# Substitutions in a minibinder against the SUI1 domain of translation machinery-associated protein 22

The target was the SUI1 domain of translation machinery-associated protein 22 from Schizosaccharomyces pombe.

Target sequence: VLIKTIERTKRKRVTTVQGLDAFGIETKKAAKMLANKFATGASVTKTADKKDEIVVQGDLNYDIFDFILEKF

Starting minibinder sequence: STEGENERTLRAGTRMSRRVLRSRLSTEDKRNILLTAFLAHVRASPSAKHRARLRALGMKFNAKVRAQEEAEAANQ

This is the structural model for those sequences.
């Protein structure tokens, strides 16, 4: 499982999450939970190597880490 | 016998997690390995007691790293 913070622009950062599906967690369900928990946009995309990735709007790296531990 | 095996498995996972924390890996790598170990244990042995132990270890480390990075940013 990889959680990374990516700076899109000077004022915008996103947090990406990869690898949850390897542990039986539905990626779309996880994205919905993150969007609801943090009141932000969250979507599922494909990486260049065809893996699912959740892109969450905001600098939430540490918050998403705790959320995964709490929820699962 | 399954209770004993589950506890031994979770104790081994806890020891491996502590070994990773003591290593010279980056904090990002350490956090990612801890999450992976946690989810692997949930899938293999979903004991609520041992899940809570691993969760607490991960959350404690995450809070420590976050506080260190916030303190460093404030000094910049």
């Amino acid at each position: 499982v990889l959680i990374k913070t990516i700076e899109r622009t000077k004022r915008k950062r996103v947090t990406t999450v990869q690898g949850l599906d390897a542990f039986g967690i539905e990626t779309k369900k996880a994205a919905k939970m993150l969007a609801n928990k943090f009141a932000t946009g969250a979507s599922v995309t494909k990486t260049a190597d065809k893996k699912d990735e959740i892109v969450v709007q905001g600098d939430l790296n540490y918050d998403i880490f705790d959320f995964i531990l709490e929820k699962f | 016998s399954t209770e004993g095996e589950n506890e031994r498995t979770l104790r081994a996972g806890t020891r491996m997690s502590r070994r990773v924390l003591r290593s010279r890996l980056s904090t990002e790598d350490k956090r990612n390995i801890l999450l992976t170990a946690f989810l692997a244990h949930v899938r293999a042995s979903p004991s609520a007691k041992h899940r809570a132990r691993l969760r607490a270890l991960g959350m404690k480390f995450n809070a420590k790293v976050r506080a260190q990075e916030e303190a460093e940013a404030a000094n910049q």

All structures and binding changes described here were computed by a predictive model, not measured.

## 1. A40G

Ala40, in the binder's second helix, only grazed target Phe23. Predicted binding after A40G was much stronger than that of the starting design, and the mutant became the baseline.

Gly40 remained at the fringe of target Phe23, and the differences lay elsewhere. Binder Glu28 came to rest against target Lys4, and binder Arg31 moved its hydrogen bond from target Asn61 to Tyr62. Binder Leu35 and Thr36 lost their packing with target Leu69 and Phe23, respectively. The helix may have settled differently, but nothing at position 40 itself explained so large a gain.

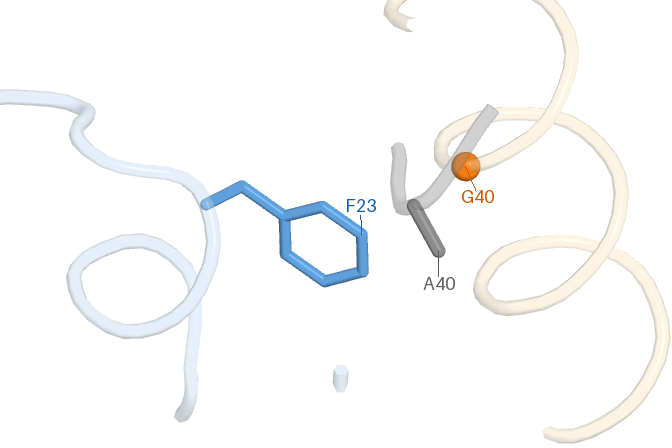
A40G beside target Phe23, with the old side chain in gray, the new residue in orange and the target in blue. Only one of the repeated predictions is pictured each time, with dashes for its possible hydrogen bonds; only those that persist from model to model count as bonds in the text.

## 2. E69A

Glu69, in the binder's third helix, lay against target Tyr62 and formed a hydrogen bond with it. The binder bearing E69A was predicted to perform like the baseline, and the substitution was not kept.

Alanine scarcely reached the tyrosine. Binder Val65 also lost contact with that ring, and the salt bridge from binder Arg66 to target Asp63 disappeared, while binder Arg43 gained packing with target Phe72. The lost polar contacts may have been worth little, as is common where water competes for the same groups.

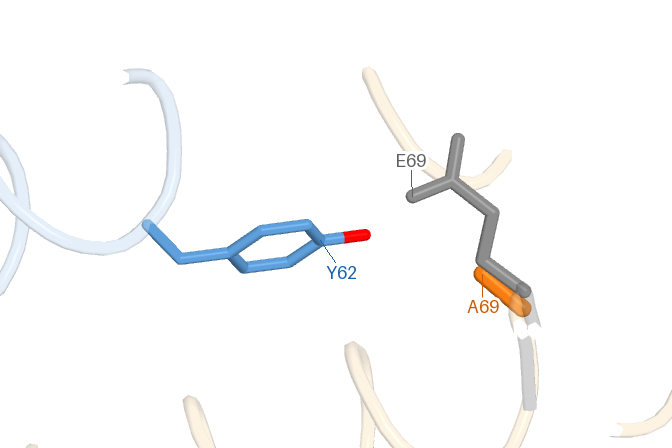
E69A in the binder, shown with target Tyr62.

## 3. L39F

Leu39, in the binder's second helix, sat among target Phe23, Ile68 and Phe72. Computed affinity fell sharply with L39F, and the baseline kept its leucine.

Phenylalanine retained those partners and also reached target Val1, Leu20 and Ile25. Farther along the helix, binder Glu28 gained hydrogen bonds to target Thr5, but binder Arg31 lost its hydrogen bond to target Tyr62 and binder Leu34 left target Phe65. The ring was probably too bulky for this hydrophobic site, touching more residues at the expense of the fit of the whole helix.

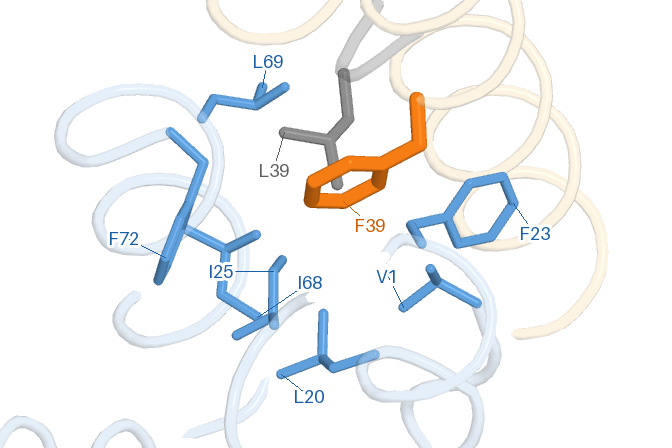
L39F among target Val1, Leu20, Phe23, Ile25, Ile68, Leu69 and Phe72.

## 4. V65M

Val65, in the binder's third helix, rested against the ring of target Tyr62. According to the prediction, V65M would make binding weaker, so it was not carried forward.

Methionine lay against target Phe65 instead. Binder Arg31 also lost both its packing and its hydrogen bond with target Tyr62, and new contacts, such as binder Leu35 with target Leu69, did not compensate. The longer, more flexible side chain may have disturbed the arrangement of binder residues around the tyrosine.

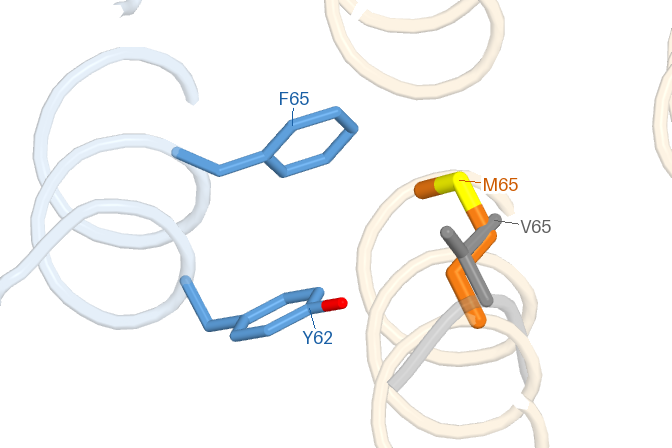
V65M with target Tyr62 and Phe65.

## 5. T36L

Thr36, in the binder's second helix, formed a hydrogen bond with the backbone of target Val1. When T36L was introduced, the predicted outcome for binding was essentially no change, and the baseline stood.

Leucine, having no hydroxyl group, gave up that bond and leaned on target Phe23. Nearby, binder Arg43 gained contact with target Phe72, while binder Leu39 lost contact with target Ile68. New hydrophobic packing seems to have roughly repaid what was lost.

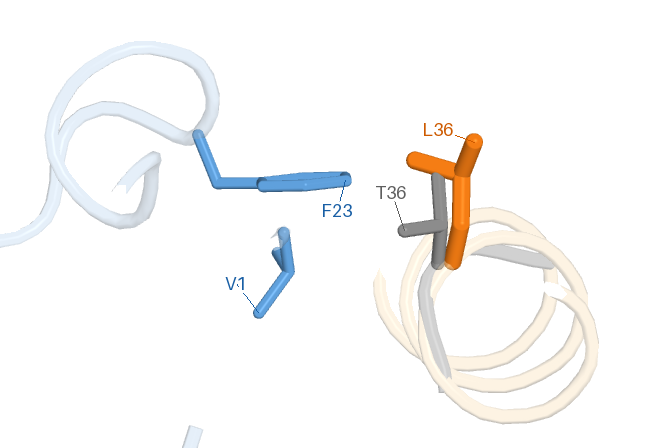
T36L with target Val1 and Phe23.

## 6. N32V

Asn32, in the binder's second helix, met a strand of the target, touching Leu2 and forming a hydrogen bond with the backbone of Ile3. Predicted binding after N32V was much weaker, and the mutant was set aside.

The binder could not be placed reliably on the target, so no new contacts could be assigned. Valine branches close to the backbone and is a modest helix former, and it may have fitted poorly against the strand. Whether the missing hydrogen bond mattered could not be judged from this mutant.

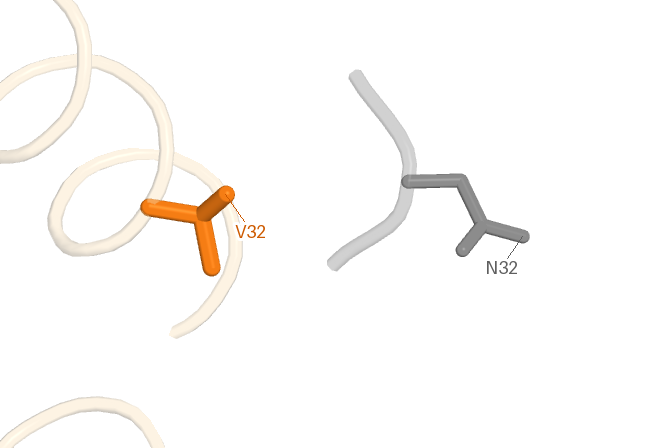
N32V, with the old binder laid onto the new pose and no target residue close enough to be drawn.

## 7. R43V

Arg43, in the binder's second helix, lay against target Phe23 and formed hydrogen bonds with the backbones of target Phe23 and Phe72. The binder bearing R43V was predicted to fall far short of the baseline, and arginine stayed.

Valine still touched target Phe23 but could make neither bond. Binder Glu28 also left target Lys4, and the hydrogen bond of binder Arg31 returned from target Tyr62 to Asn61. Arginine's long reach and hydrogen-bond donors probably secured this end of the helix in a way that a short nonpolar group could not.

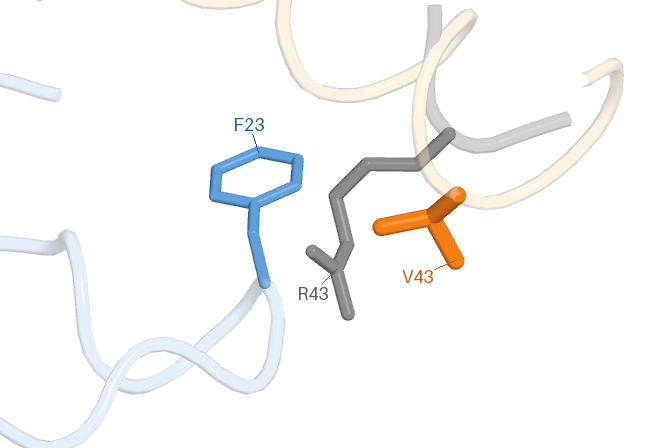
R43V beside target Phe23, with the old binder laid onto the new pose.

## 8. G4A

Gly4, in the binder's first helix, had no lasting contact with the target. Computed affinity rose slightly with G4A, and the baseline became G4A+A40G.

Alanine made no lasting contact either, so the interface offered no explanation. Alanine favors helical structure more than glycine does and may have steadied the first helix, although so small a gain supported no firm conclusion.

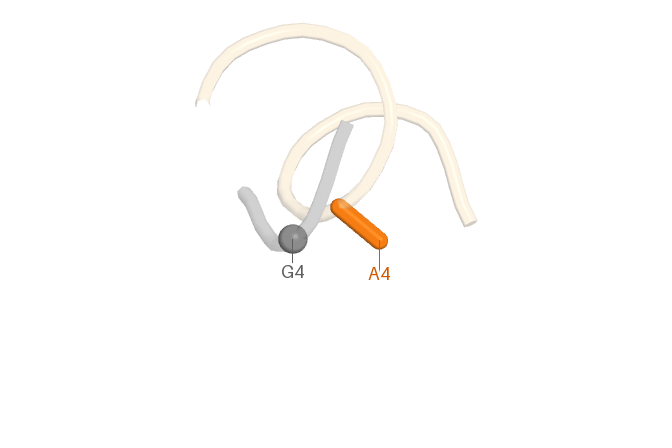
G4A in the binder, with no target residue close enough to be drawn.

## 9. A4E

The binder's new Ala4, which did not engage the target, was next replaced by glutamate. On this prediction, A4E would make no appreciable difference to binding, and alanine was retained.

Glu4 likewise found no steady partner, although binder Arg43 picked up contact with target Phe72. Glutamate also suits a helix better than glycine, so the result was compatible with a mild preference for helix formers at this position, whether charged or not.

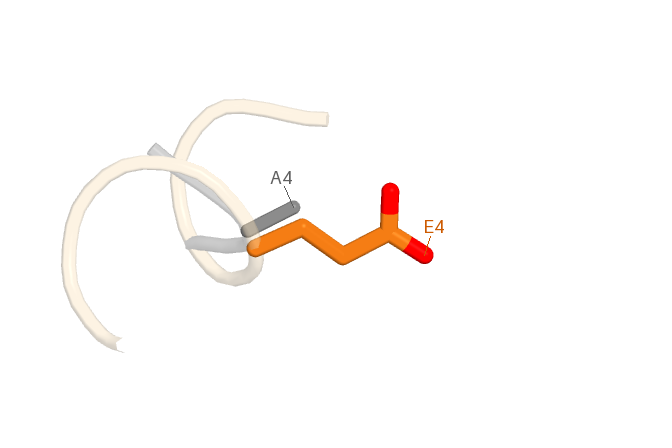
A4E in the binder, with no target residue near enough to appear.

## 10. N32W

Binder Asn32 still touched target Leu2 and bonded to the backbone of target Ile3. When N32W was introduced, the predicted outcome was about the same binding, and the baseline was left as it was.

Tryptophan lost the hydrogen bond but spread over target Val1 and Leu2. Binder Glu28 also reached target Leu2, and binder Arg31 reached target Phe65. The bond thus appeared replaceable, perhaps by broad packing against the strand. Valine may have fared so much worse because it offered neither the bond nor a large flat surface.

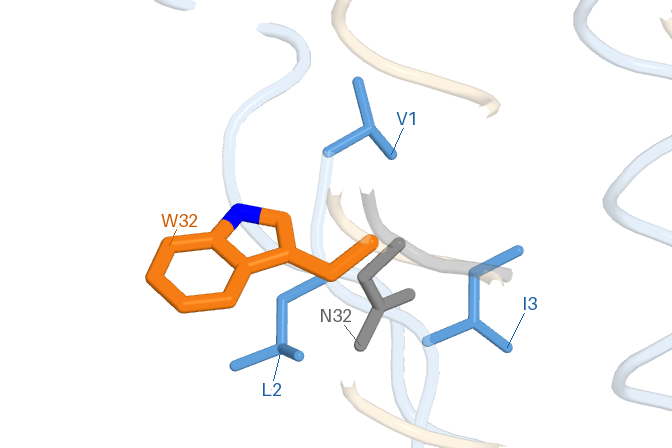
N32W with target Val1, Leu2 and Ile3.

## 11. G40A

Binder Gly40 made only glancing contact with target Phe23, and G40A restored the starting residue. Predicted binding after G40A was about the same, and glycine stayed in the baseline.

The restored methyl group rested on target Phe23, and binder Arg31 gained contact with target Phe65. Undoing the first substitution therefore did not undo its large predicted benefit. The binder now carried Ala4, so the effect may have depended on the surrounding sequence, but the contacts did not explain the discrepancy.

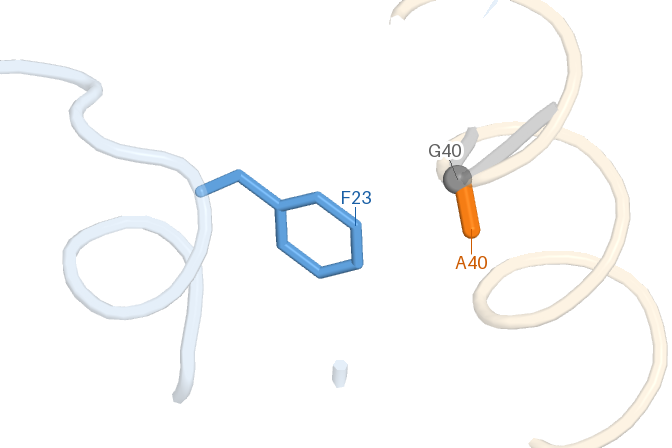
G40A beside target Phe23.

## 12. G40I

Binder Gly40, at the edge of target Phe23, was then exchanged for the much larger isoleucine. The binder bearing G40I was predicted to match the baseline and was not adopted.

Isoleucine settled against the phenylalanine ring without altering contacts elsewhere. Glycine, alanine and isoleucine were all comparable in this background, suggesting that the position had room to spare and that filling it brought little reward.

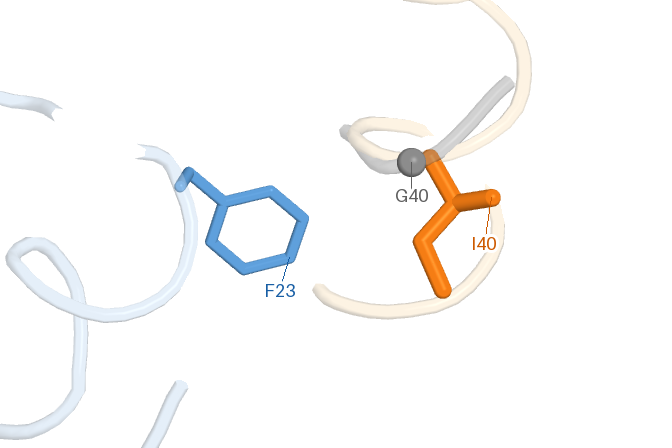
G40I beside target Phe23.

## 13. T27F

Thr27, in the binder's second helix, only brushed target Tyr62. Computed affinity went up with T27F, and the baseline became G4A+T27F+A40G.

Phenylalanine also made only marginal contact with the tyrosine, so the gain could not be credited to aromatic stacking. The added contact was between binder Arg31, a helical turn away, and target Phe65. The ring may have helped to position that arginine, but the same contact had appeared with N32W and G40A without benefit, leaving the cause uncertain.

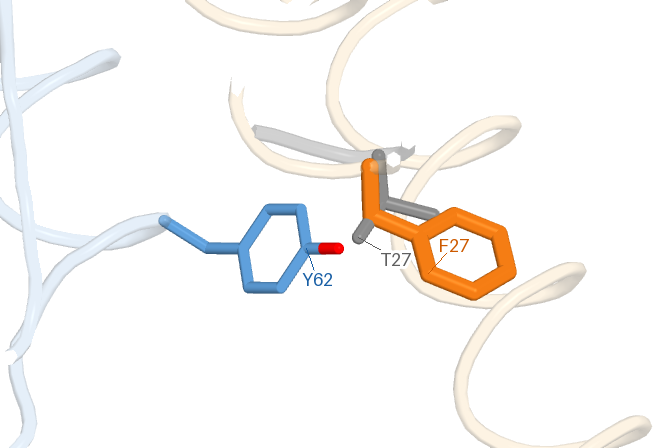
T27F with target Tyr62.

## 14. L35F

Leu35, in the binder's second helix, occupied a hydrophobic patch formed by target Val1, Ile3, Phe65, Ile68 and Leu69. As modelled, L35F would leave binding much as it was, and leucine was kept.

Phenylalanine exchanged target Leu69 for Leu20 and held the other partners. Its neighbors adjusted, with binder Leu39 gaining target Ile25 and Leu69 while losing Phe72. This part of the surface apparently had space for an aromatic ring, in contrast to the site of binder Leu39 just one turn along.

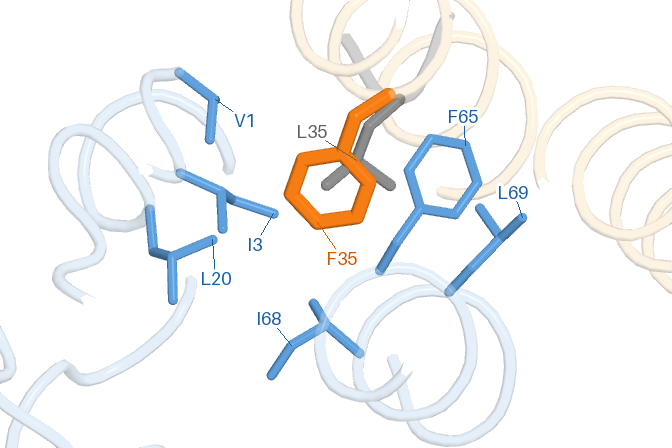
L35F among target Val1, Ile3, Leu20, Phe65, Ile68 and Leu69.

## 15. R55W

Arg55, in the binder's third helix, lay across target Leu69 and Glu70 and formed hydrogen bonds with the backbone of each. When R55W was introduced, the predicted outcome was a steep decline in binding, and the substitution was discarded.

Tryptophan preserved the packing with both residues but made neither bond, and binder Met59 lost contact with target Glu70. Backbone carbonyls near the end of a helix are good partners for a positively charged donor. Arginine probably served that role at the end of this target helix, where packing alone was a poor substitute.

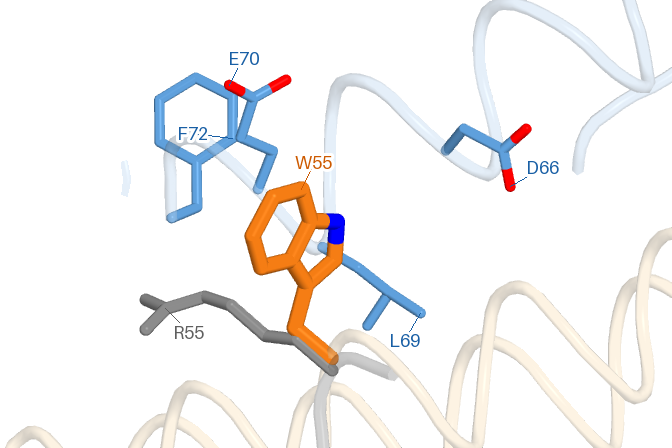
R55W with target Asp66, Leu69, Glu70 and Phe72.

## 16. L39I

Binder Leu39, still lodged among target Phe23, Ile68 and Phe72, was replaced by its isomer. Predicted binding after L39I was weaker, and the baseline did not change.

Isoleucine held both phenylalanines but no longer reached target Ile68, and binder Leu35 lost contact with target Leu69. Moving the branch toward the backbone presumably left part of the site unfilled. Together with L39F, this suggested that the site selected for leucine's shape as well as its hydrophobicity.

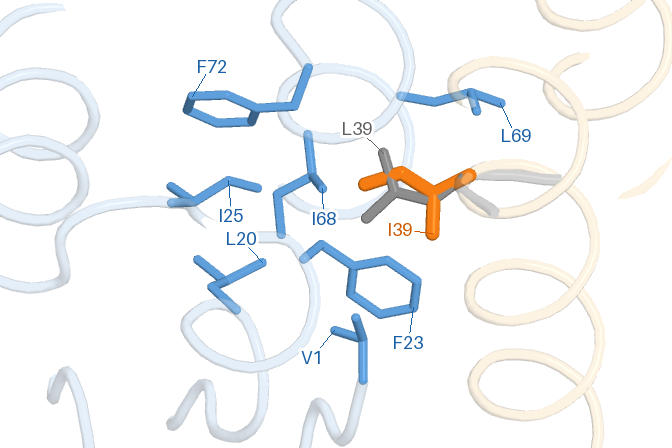
L39I among target Val1, Leu20, Phe23, Ile25, Ile68, Leu69 and Phe72.

## 17. N62F

Asn62, in the binder's third helix, touched target Phe65 and formed hydrogen bonds with target Asp66 and the backbone of target Tyr62. Computed affinity went down with N62F, and asparagine was retained.

The ring contacted target Phe65, Asp66 and Leu69 but could supply neither bond. Binder Leu35 and Leu39 also lost target Ile3 and Ile68, respectively, although binder Glu28 and Arg31 found new bonds to the target backbone. Covering an aspartate with a nonpolar group was probably costly, and the added bulk may have loosened the central packing.

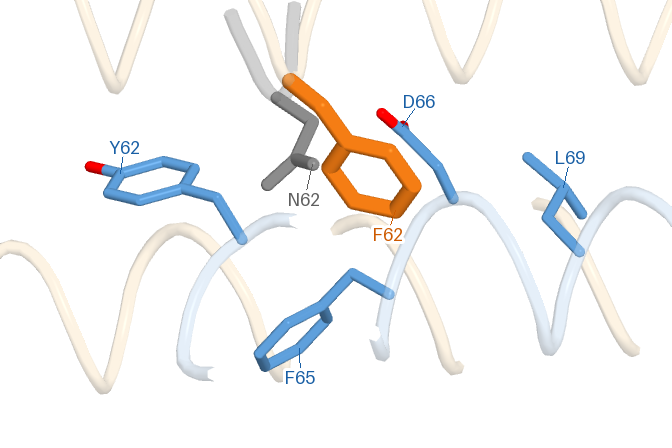
N62F with target Tyr62, Phe65, Asp66 and Leu69.

## 18. R55K

Binder Arg55, which touched target Leu69 and Glu70 and bonded to both backbones, was replaced by lysine, preserving the charge. The binder bearing R55K was predicted to underperform the baseline by a wide margin and was not kept.

Lysine retained the packing and the bond to target Glu70 but lost the bond to target Leu69. Binder Leu35, Leu39 and Arg43 each lost some packing as well. Since neither tryptophan's bulk nor lysine's charge sufficed, the likely requirement was arginine's guanidinium group, which can bridge neighboring carbonyls.

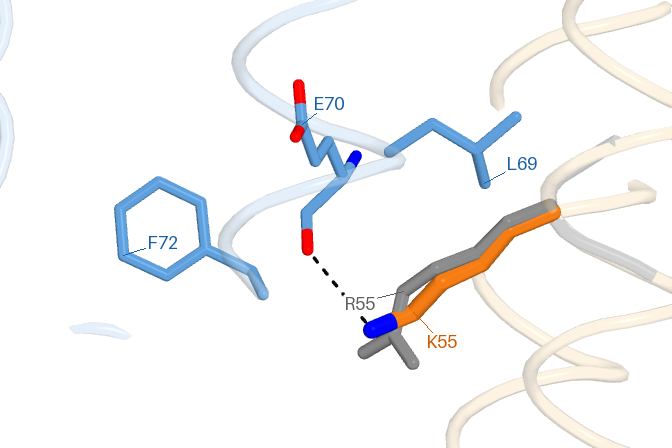
R55K with target Leu69, Glu70 and Phe72.

## The final design and the target's preferences

The best design was G4A+T27F+A40G, which was predicted to bind far better than the starting minibinder and had a confidently modelled interface.

Final sequence: STEAENERTLRAGTRMSRRVLRSRLSFEDKRNILLTAFLGHVRASPSAKHRARLRALGMKFNAKVRAQEEAEAANQ

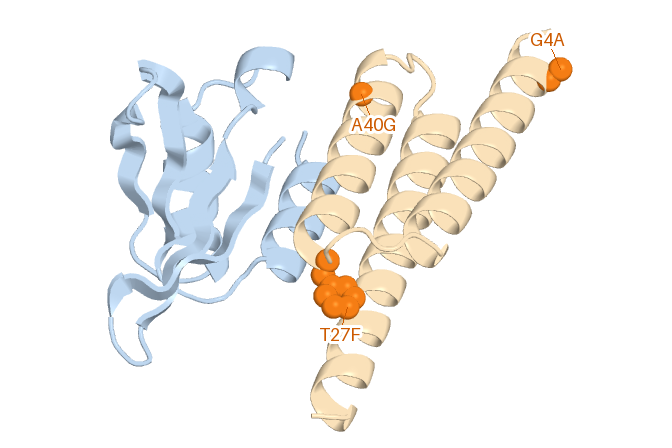
The whole final complex, with the target in pale blue, the binder in pale orange and the side chains that differ from the start as orange spheres.

The retained substitutions all lay at the margin of the interface or outside it, and their contacts did not account for the gains. The interface itself was carried by the binder's second and third helices. At its hydrophobic center, the predictions favored leucine at binder position 39, against target Phe23, Ile68 and Phe72, and accepted either leucine or phenylalanine at position 35.

Around that center, they favored binder side chains that could form hydrogen bonds with the target backbone: arginine at 43 and 55, and asparagine at 62. Valine was preferred to methionine at binder position 65, beside target Tyr62. Binder position 32 accepted asparagine or tryptophan, and positions 36 and 69 tolerated the loss of their hydrogen bonds.

The predictions argued against enlarging or reshaping binder Leu39, placing valine at 32, or trading the polar groups at 43, 55 and 62 for hydrophobic ones. Even conservative exchanges, leucine to isoleucine at 39 and arginine to lysine at 55, were predicted to weaken binding.